# Side-chain edits in a minibinder for sigma-24

A single tyrosine stands among the leucines, valines and loop residues of the site studied here on RNA polymerase subunit sigma-24 from Actinomycetota. All structures and binding effects described below were computed, and none of the binders was made or assayed.

Target sequence: MHAVTLDAPRSVESATPSFAAVAEELLDDVYGYLLYLTKNWAVAEDLTSETFEAAFKKWRRFDPRRGTPRAWLLAIARTTALDWFRADSRRQRREERADAAEPRRDTAGGFGEGLSPALEEGLRALTAGEREVVALRVVLDLDGEETARLLGITPTAVSTRLSRALTKLEERMRDHDVV

Starting minibinder, 69 residues: MSKLFRRAKKNGLEELKLFYAVTGKNLDEVYEDGKKFVKKYFRRYFPDASDEELDELWEEVWEEFRRRV

Predicted starting complex, target first:
Amino acid sequence: MHAVTLDAPRSVESATPSFAAVAEELLDDVYGYLLYLTKNWAVAEDLTSETFEAAFKKWRRFDPRRGTPRAWLLAIARTTALDWFRADSRRQRREERADAAEPRRDTAGGFGEGLSPALEEGLRALTAGEREVVALRVVLDLDGEETARLLGITPTAVSTRLSRALTKLEERMRDHDVV
Amino acid sequence: MSKLFRRAKKNGLEELKLFYAVTGKNLDEVYEDGKKFVKKYFRRYFPDASDEELDELWEEVWEEFRRRV
């Protein structure tokens, strides 16, 4: 008998899972995605809560023929994050500019990022779009078609952005290994 | 400490996924190189752990990784 397959199964069909089961299974995925986008664990926690609140309100409208609960939740998470970025951008335009004081290496308080210094630095050097593609394609295992639909870009653009991001990460990892 | 182990395992899995994606190595190479790489970072969380203890944690990460590949 096969282990659970990746055929993230619109055709598994049999029953729409309960929202509680979906939330339990996908909480870490949503949080991780939002952390990649915001680079701020406290914001990621707040947006995660907001995402699941919005998802709960919309759960009755979820259609398993149109996609998986995972892709659906990540789309809601993305909308929540974009709304947050717009609000944050308005505040910064009003006269605040330097947020360079954001701690990047405080592993005592922000251990949730817990990656090696090479990977953390490499991810920090990516554009937001590149980090997003890495999070979706590599960490969360969405395929290229799902990622393209979520981002509203072509599958080719996903591949190009991912390749560029992985090249940047490879270079950073080599620099640390030379040490 | 259950929380620290869970966190280390999750981070190790993320590291391994990124390593696999970045390097393009086959699974046998990823196992051997990944083991060294991930165990090196586990020692930062568990500096007094024996090699055997780190090997056990590594095998848990590897089993989880393999379920996805």

In the starting model, helix 1 of the binder supplied most of the interface. Its E14 hydrogen-bonded to that tyrosine, Y36, while E15 and K17 reached the target's loop residues S116 and D141, respectively. Binder residues L18, F19, A21 and V22 met a largely nonpolar surface, and helices 2 and 3 added loop contacts. Each candidate was made from, and compared with, the best design up to that point, called the working design.

## L18V and F37Y

Together, L18V and F37Y appeared to improve predicted binding, and both entered the working design. In helix 1, the smaller valine kept the leucine's contact with target L119. In helix 2, F37 had only grazed target S116 and M173, whereas tyrosine hydrogen-bonded to S116 and rested against M173 and V178. These new contacts offered a plausible explanation, although neither edit was tried alone.

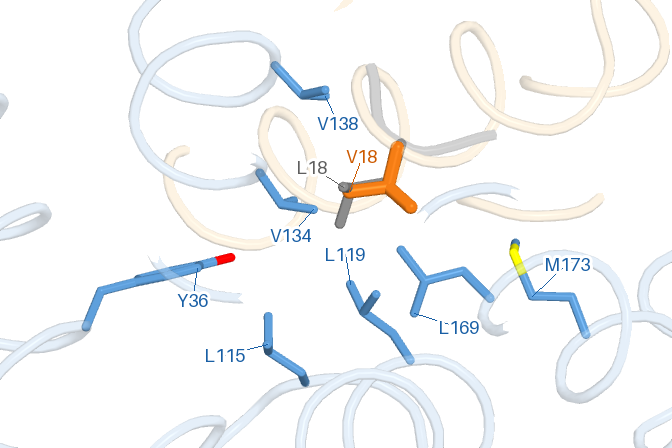
L18V near target L115, L119, V138 and M173, with the old side chain in gray, the new one in orange and target residues in blue. The close-ups each come from a single predicted structure, whose polar contacts are dashed; some don't hold up in repeat predictions, and the text doesn't count them.

## Y41F

The Y41F candidate was compared with the working design, and its predicted binding was judged better, so the edit was kept. This helix 2 ring lay against target G114, L115 and S116 in both forms. Removing the hydroxyl cost a hydrogen bond to the G114 backbone, but binder N11 gained one there, which may have compensated.

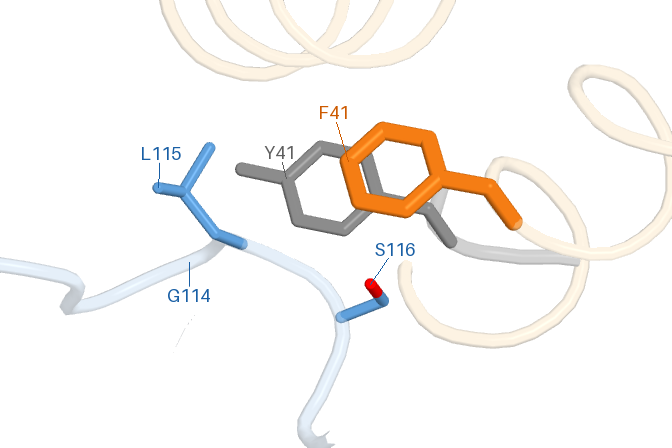
Y41F beside target G114, L115 and S116.

## E15Y

With E15Y, predicted binding became far worse, and the edit was dropped. The helix 1 glutamate had hydrogen-bonded to both the side chain and backbone of target S116 while touching L119. The candidate could not be placed reliably on the target, but a bulky phenol would be unlikely to reproduce the paired bonds of a carboxylate.

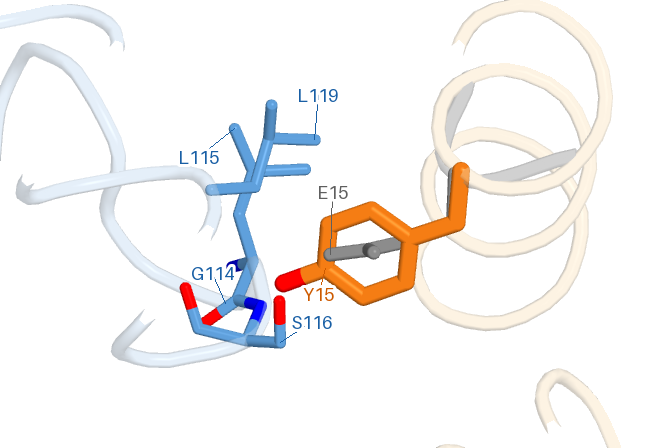
E15Y laid onto the earlier design's pose, with target G114, L115, S116 and L119.

## R68E

R68E appeared to impair modelled binding severely and was discarded. The arginine in helix 3 had formed a salt bridge with target D141, despite lying near the target's positive R70. Glutamate scarcely reached D141, and the bridge from binder K17 also disappeared, as did the contact between binder Y45 and target G114. A negative charge beside the aspartate was the likely cause.

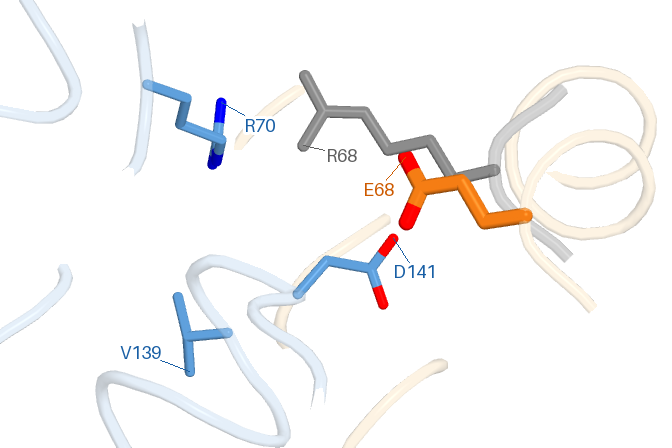
R68E with target R70, V139 and D141.

## E15R and K17E

The candidate carrying E15R and K17E was predicted to bind far worse than the working design and was set aside. No dependable pose emerged. Binder E15 had engaged target S116, while K17 had lain along V138 and V139, bonded to the V139 backbone and paired with D141. Either charge reversal could have disrupted this polar network.

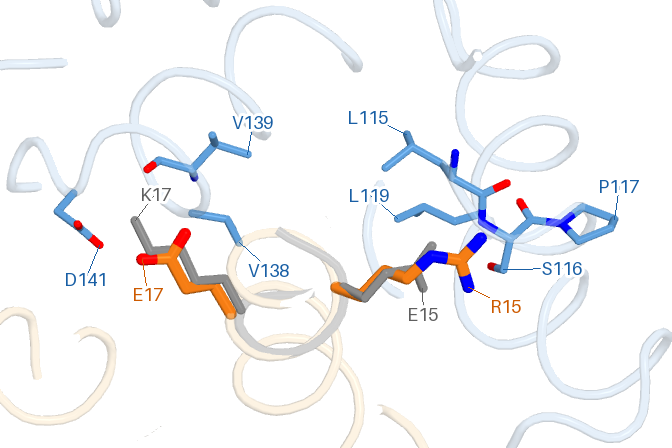
E15R and K17E superimposed on the earlier design's pose, near target S116, L119, V139 and D141.

## Y37I

As for Y37I, computed binding fell sharply, so tyrosine stayed. Its ring had covered target M173 and V178, but isoleucine reached only V178. Binder E14 also lost its packing against target Y36 and L115, suggesting that a shorter, branched residue in helix 2 affected how helix 1 sat.

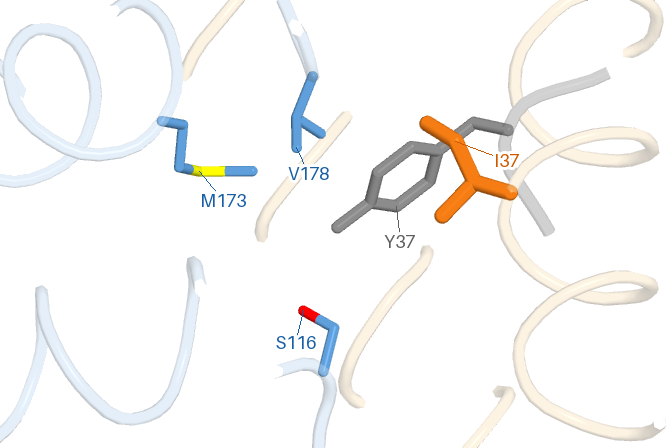
Y37I with target S116, M173 and V178.

## V22R

V22R appeared to weaken predicted binding greatly and was not retained. The helix 1 valine had nestled against target E170 and M173. Arginine might seem a natural partner for E170, yet the candidate had no trustworthy pose. A long, charged side chain probably fitted poorly in these otherwise nonpolar surroundings.

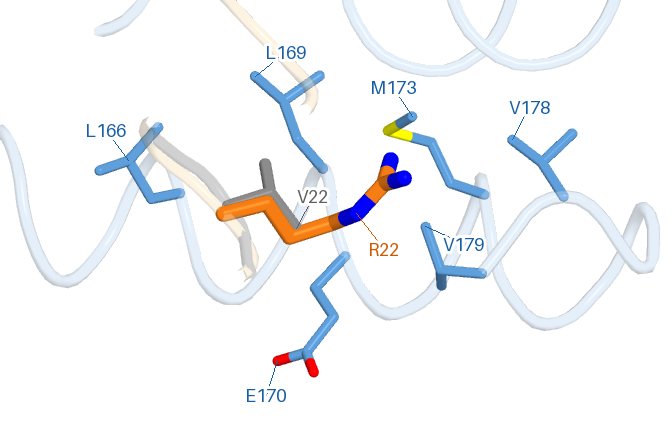
V22R laid onto the earlier design's pose, near target L166, L169, E170 and M173.

## E15M and R44Y

Set against the working design, the candidate with E15M and R44Y was judged far worse in predicted binding and was rejected. Its placement was uncertain. Methionine lacks the carboxylate that had bonded to target S116, which made position 15 a suspect, but replacing R44, which had touched target P117 from helix 2, could also have contributed.

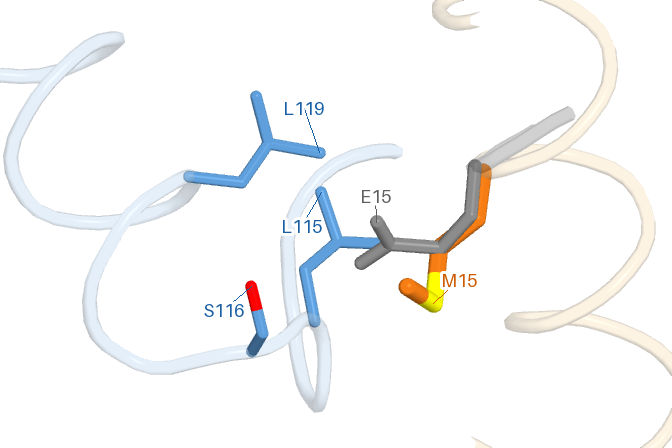
E15M beside target L115, S116 and L119.

## E14V and E15W

With E14V and E15W, modelled binding dropped steeply, and neither edit was kept. Valine still touched target L115 and V139 but lost Y36. Tryptophan reached target L119, M173 and V178 while giving up both hydrogen bonds to S116, and binder N11 switched its backbone partner from target G114 to E113. The added nonpolar contact apparently could not replace the glutamates' hydrogen bonds.

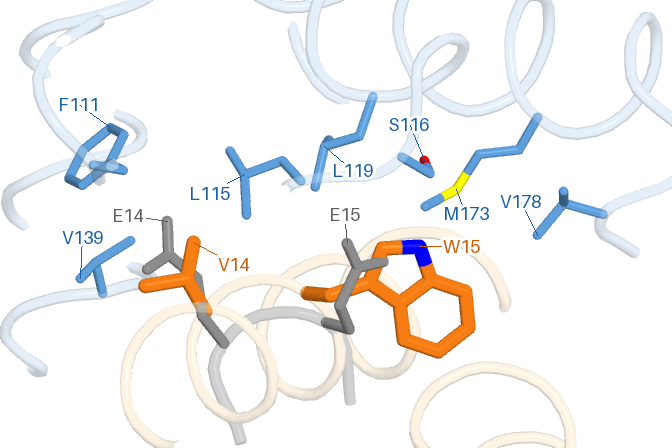
E14V and E15W among target L115, S116, L119, V139, M173 and V178.

## E14P and R68K

E14P with R68K appeared to impair predicted binding, leaving the working design unchanged. Proline touched target F111 and V139 but lost L115 and the hydrogen bond to Y36, and it may have strained helix 1. Lysine remained against target D141 without the arginine's salt bridge. Each edit removed a polar interaction, so their effects could not be separated.

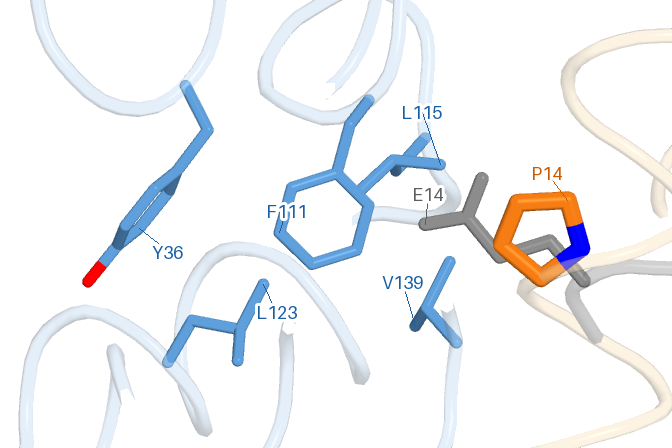
E14P near target Y36, F111, L115 and V139.

## E14N and K17T

The candidate combining E14N and K17T was judged far worse in computed binding and went no further. Asparagine lost target Y36 and L115 and merely brushed V139. Threonine kept target V138 but made neither the V139 backbone bond nor the D141 salt bridge, and binder R68 lost its bridge too. Although polar, both replacements were probably too short, and neither carried a charge.

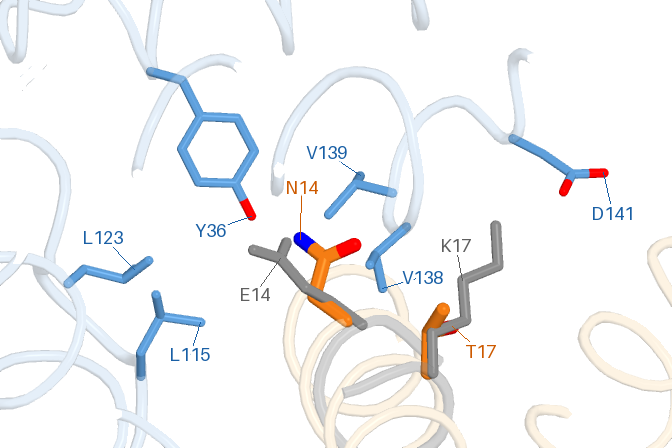
E14N and K17T with target Y36, L115, V138, V139 and D141.

## A21I

In the case of A21I, predicted binding got worse, and alanine was retained. Both side chains met target V138 and L166 from helix 1, so the contacts alone did not explain the decline. The helix may have approached too closely there to accommodate a larger residue comfortably.

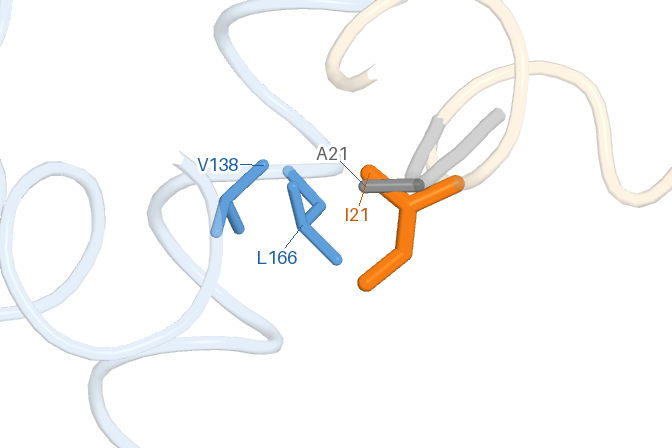
A21I against target V138 and L166.

## K17R and A21M

K17R and A21M together appeared to reduce modelled binding and were not adopted. Arginine preserved the contact with target V138 and the V139 backbone bond but, despite its charge, made no salt bridge with D141. Methionine met the same target residues as alanine, V138 and L166. The missing bridge, crowding at position 21, or both could have been responsible.

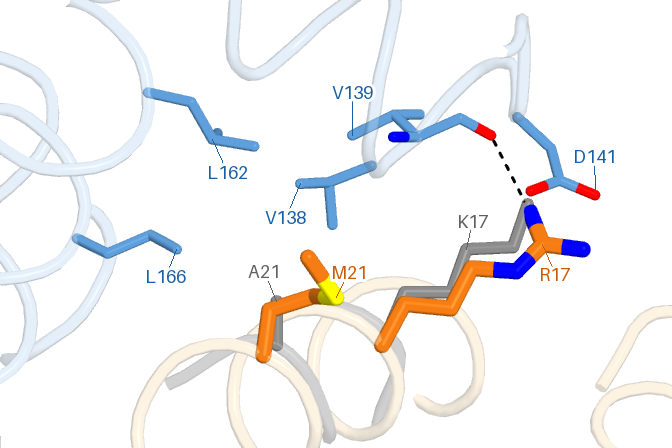
K17R and A21M near target V138, V139, D141 and L166.

## Y20R and R44Q

The candidate with Y20R and R44Q was judged better in predicted binding and became the working design. Position 20 in helix 1 made no lasting target contact before or after. In helix 2, R44 had leaned on target P117, whereas glutamine only skimmed L115, S116 and P117. These contacts did not account for the gain, and neither edit could be credited individually.

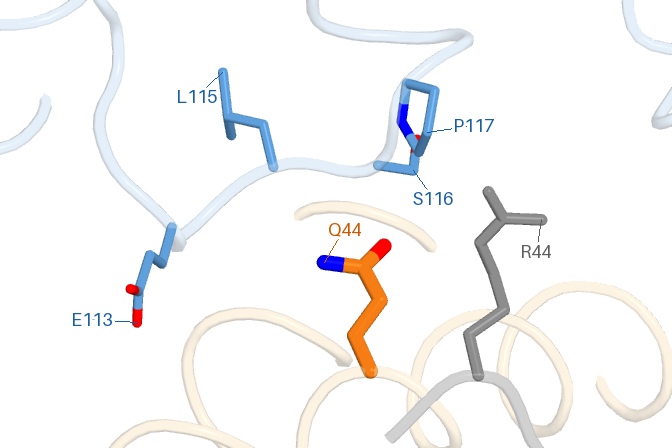
R44Q beside target E113, L115, S116 and P117.

## K3E and R66M

With K3E and R66M, predicted binding stayed about where it was, and the pair was not carried forward. Neither position, in helices 1 and 3 respectively, engaged the target consistently in either form, which probably explained why even a charge reversal mattered so little.

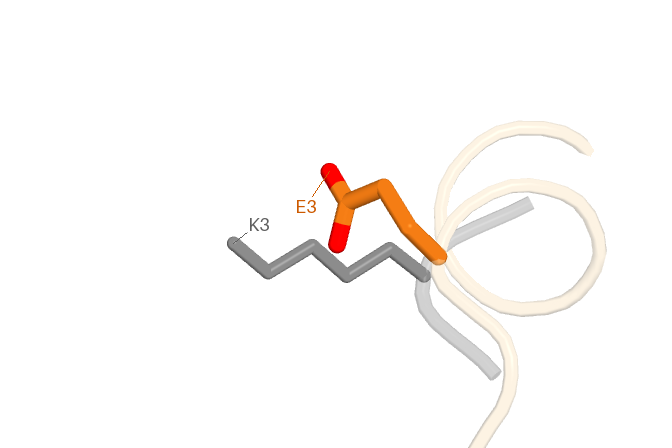
K3E, with no target residue close enough to be drawn.

## R66M and R67K

R66M with R67K appeared to have little effect on computed binding, so the working design stood. These neighbors in helix 3 had no persistent partner on the target, either as arginines or after editing.

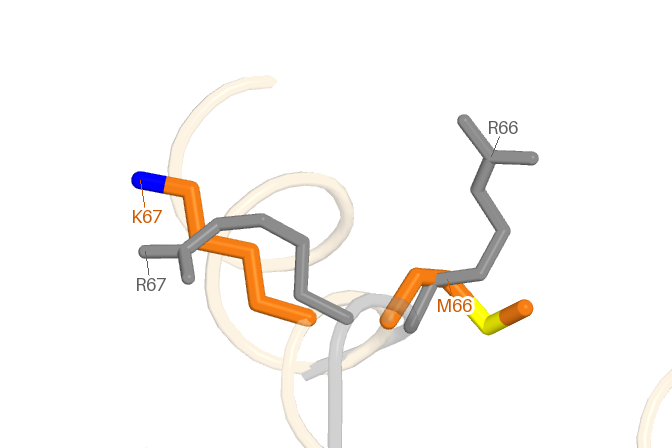
R66M and R67K, with no target residue near enough to show.

## F19I and F41I

The candidate bearing F19I and F41I was predicted to bind far worse and was abandoned. Binder F19 had by then settled against target V179, but isoleucine only brushed M173. At position 41, isoleucine retained target L115 and S116 and lost G114. The binder shifted, with its K36 and Y37 gaining polar bonds to target D177 as its E14 lost Y36. One or both rings may therefore have helped hold the original orientation.

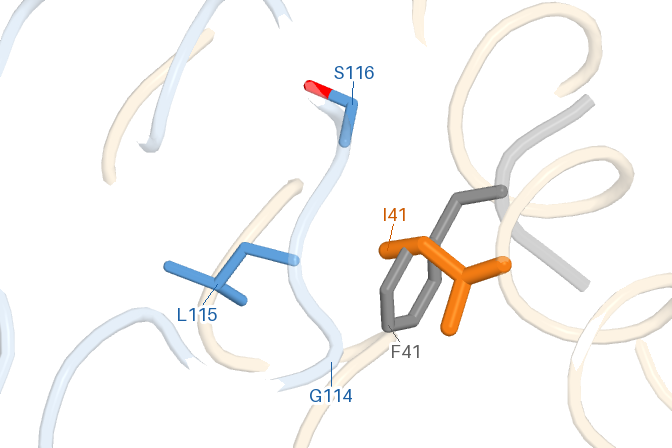
F41I beside target G114, L115 and S116.

## R66M

For R66M alone, predicted binding remained essentially unchanged, and the edit was left out. Neither arginine nor methionine made a stable target contact, in agreement with both earlier pairings that included this edit.

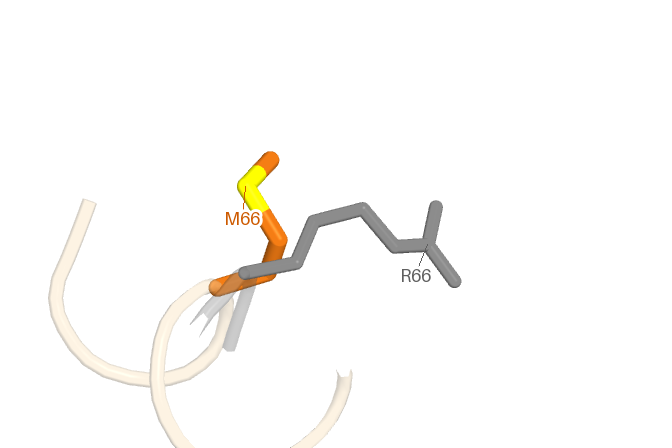
R66M, with no target residue within drawing range.

## The resulting design and the preferences of the site

The best design overall came from the Y20R and R44Q candidate and also carried L18V, F37Y and Y41F. It was predicted to bind far better than the starting design, and its interface was modelled with confidence.

Final sequence: MSKLFRRAKKNGLEELKVFRAVTGKNLDEVYEDGKKYVKKFFRQYFPDASDEELDELWEEVWEEFRRRV

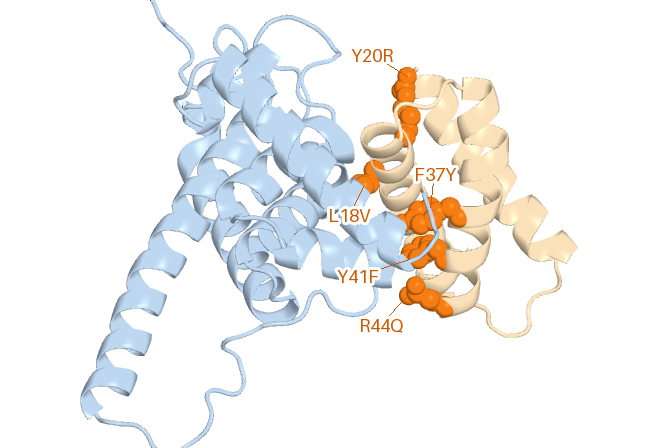
The final complex, with the target in pale blue, the binder in pale orange and side chains that differ from the start as orange spheres.

The predictions favored a binder whose first helix combined long, charged side chains with compact nonpolar ones. Glutamates at positions 14 and 15 hydrogen-bonded to target Y36 and S116, respectively. Lysine at 17 reached both the target's V139 backbone and D141, which also paired with arginine at 68 in helix 3. Binder V18, A21 and V22 covered the hydrophobic surface formed by target L119, V138, L166, L169 and M173.

Aromatic residues were favored alongside this core: tyrosine at 37 against target S116, M173 and V178, and phenylalanine at 41 along the target's G114 to S116 loop. Phenylalanine at 19 met target V179, although its contribution was never isolated. Binder positions 3, 66 and 67 tolerated the edits tried, while R20 and Q44 were favored as a pair for reasons that remained unclear.

The predictions argued against a negative charge facing target D141, added bulk at binder position 21, arginine at 22, and isoleucine in place of the interface rings. They also disfavored every candidate that replaced binder E14, E15, K17 or R68, even those in which the charge was conserved.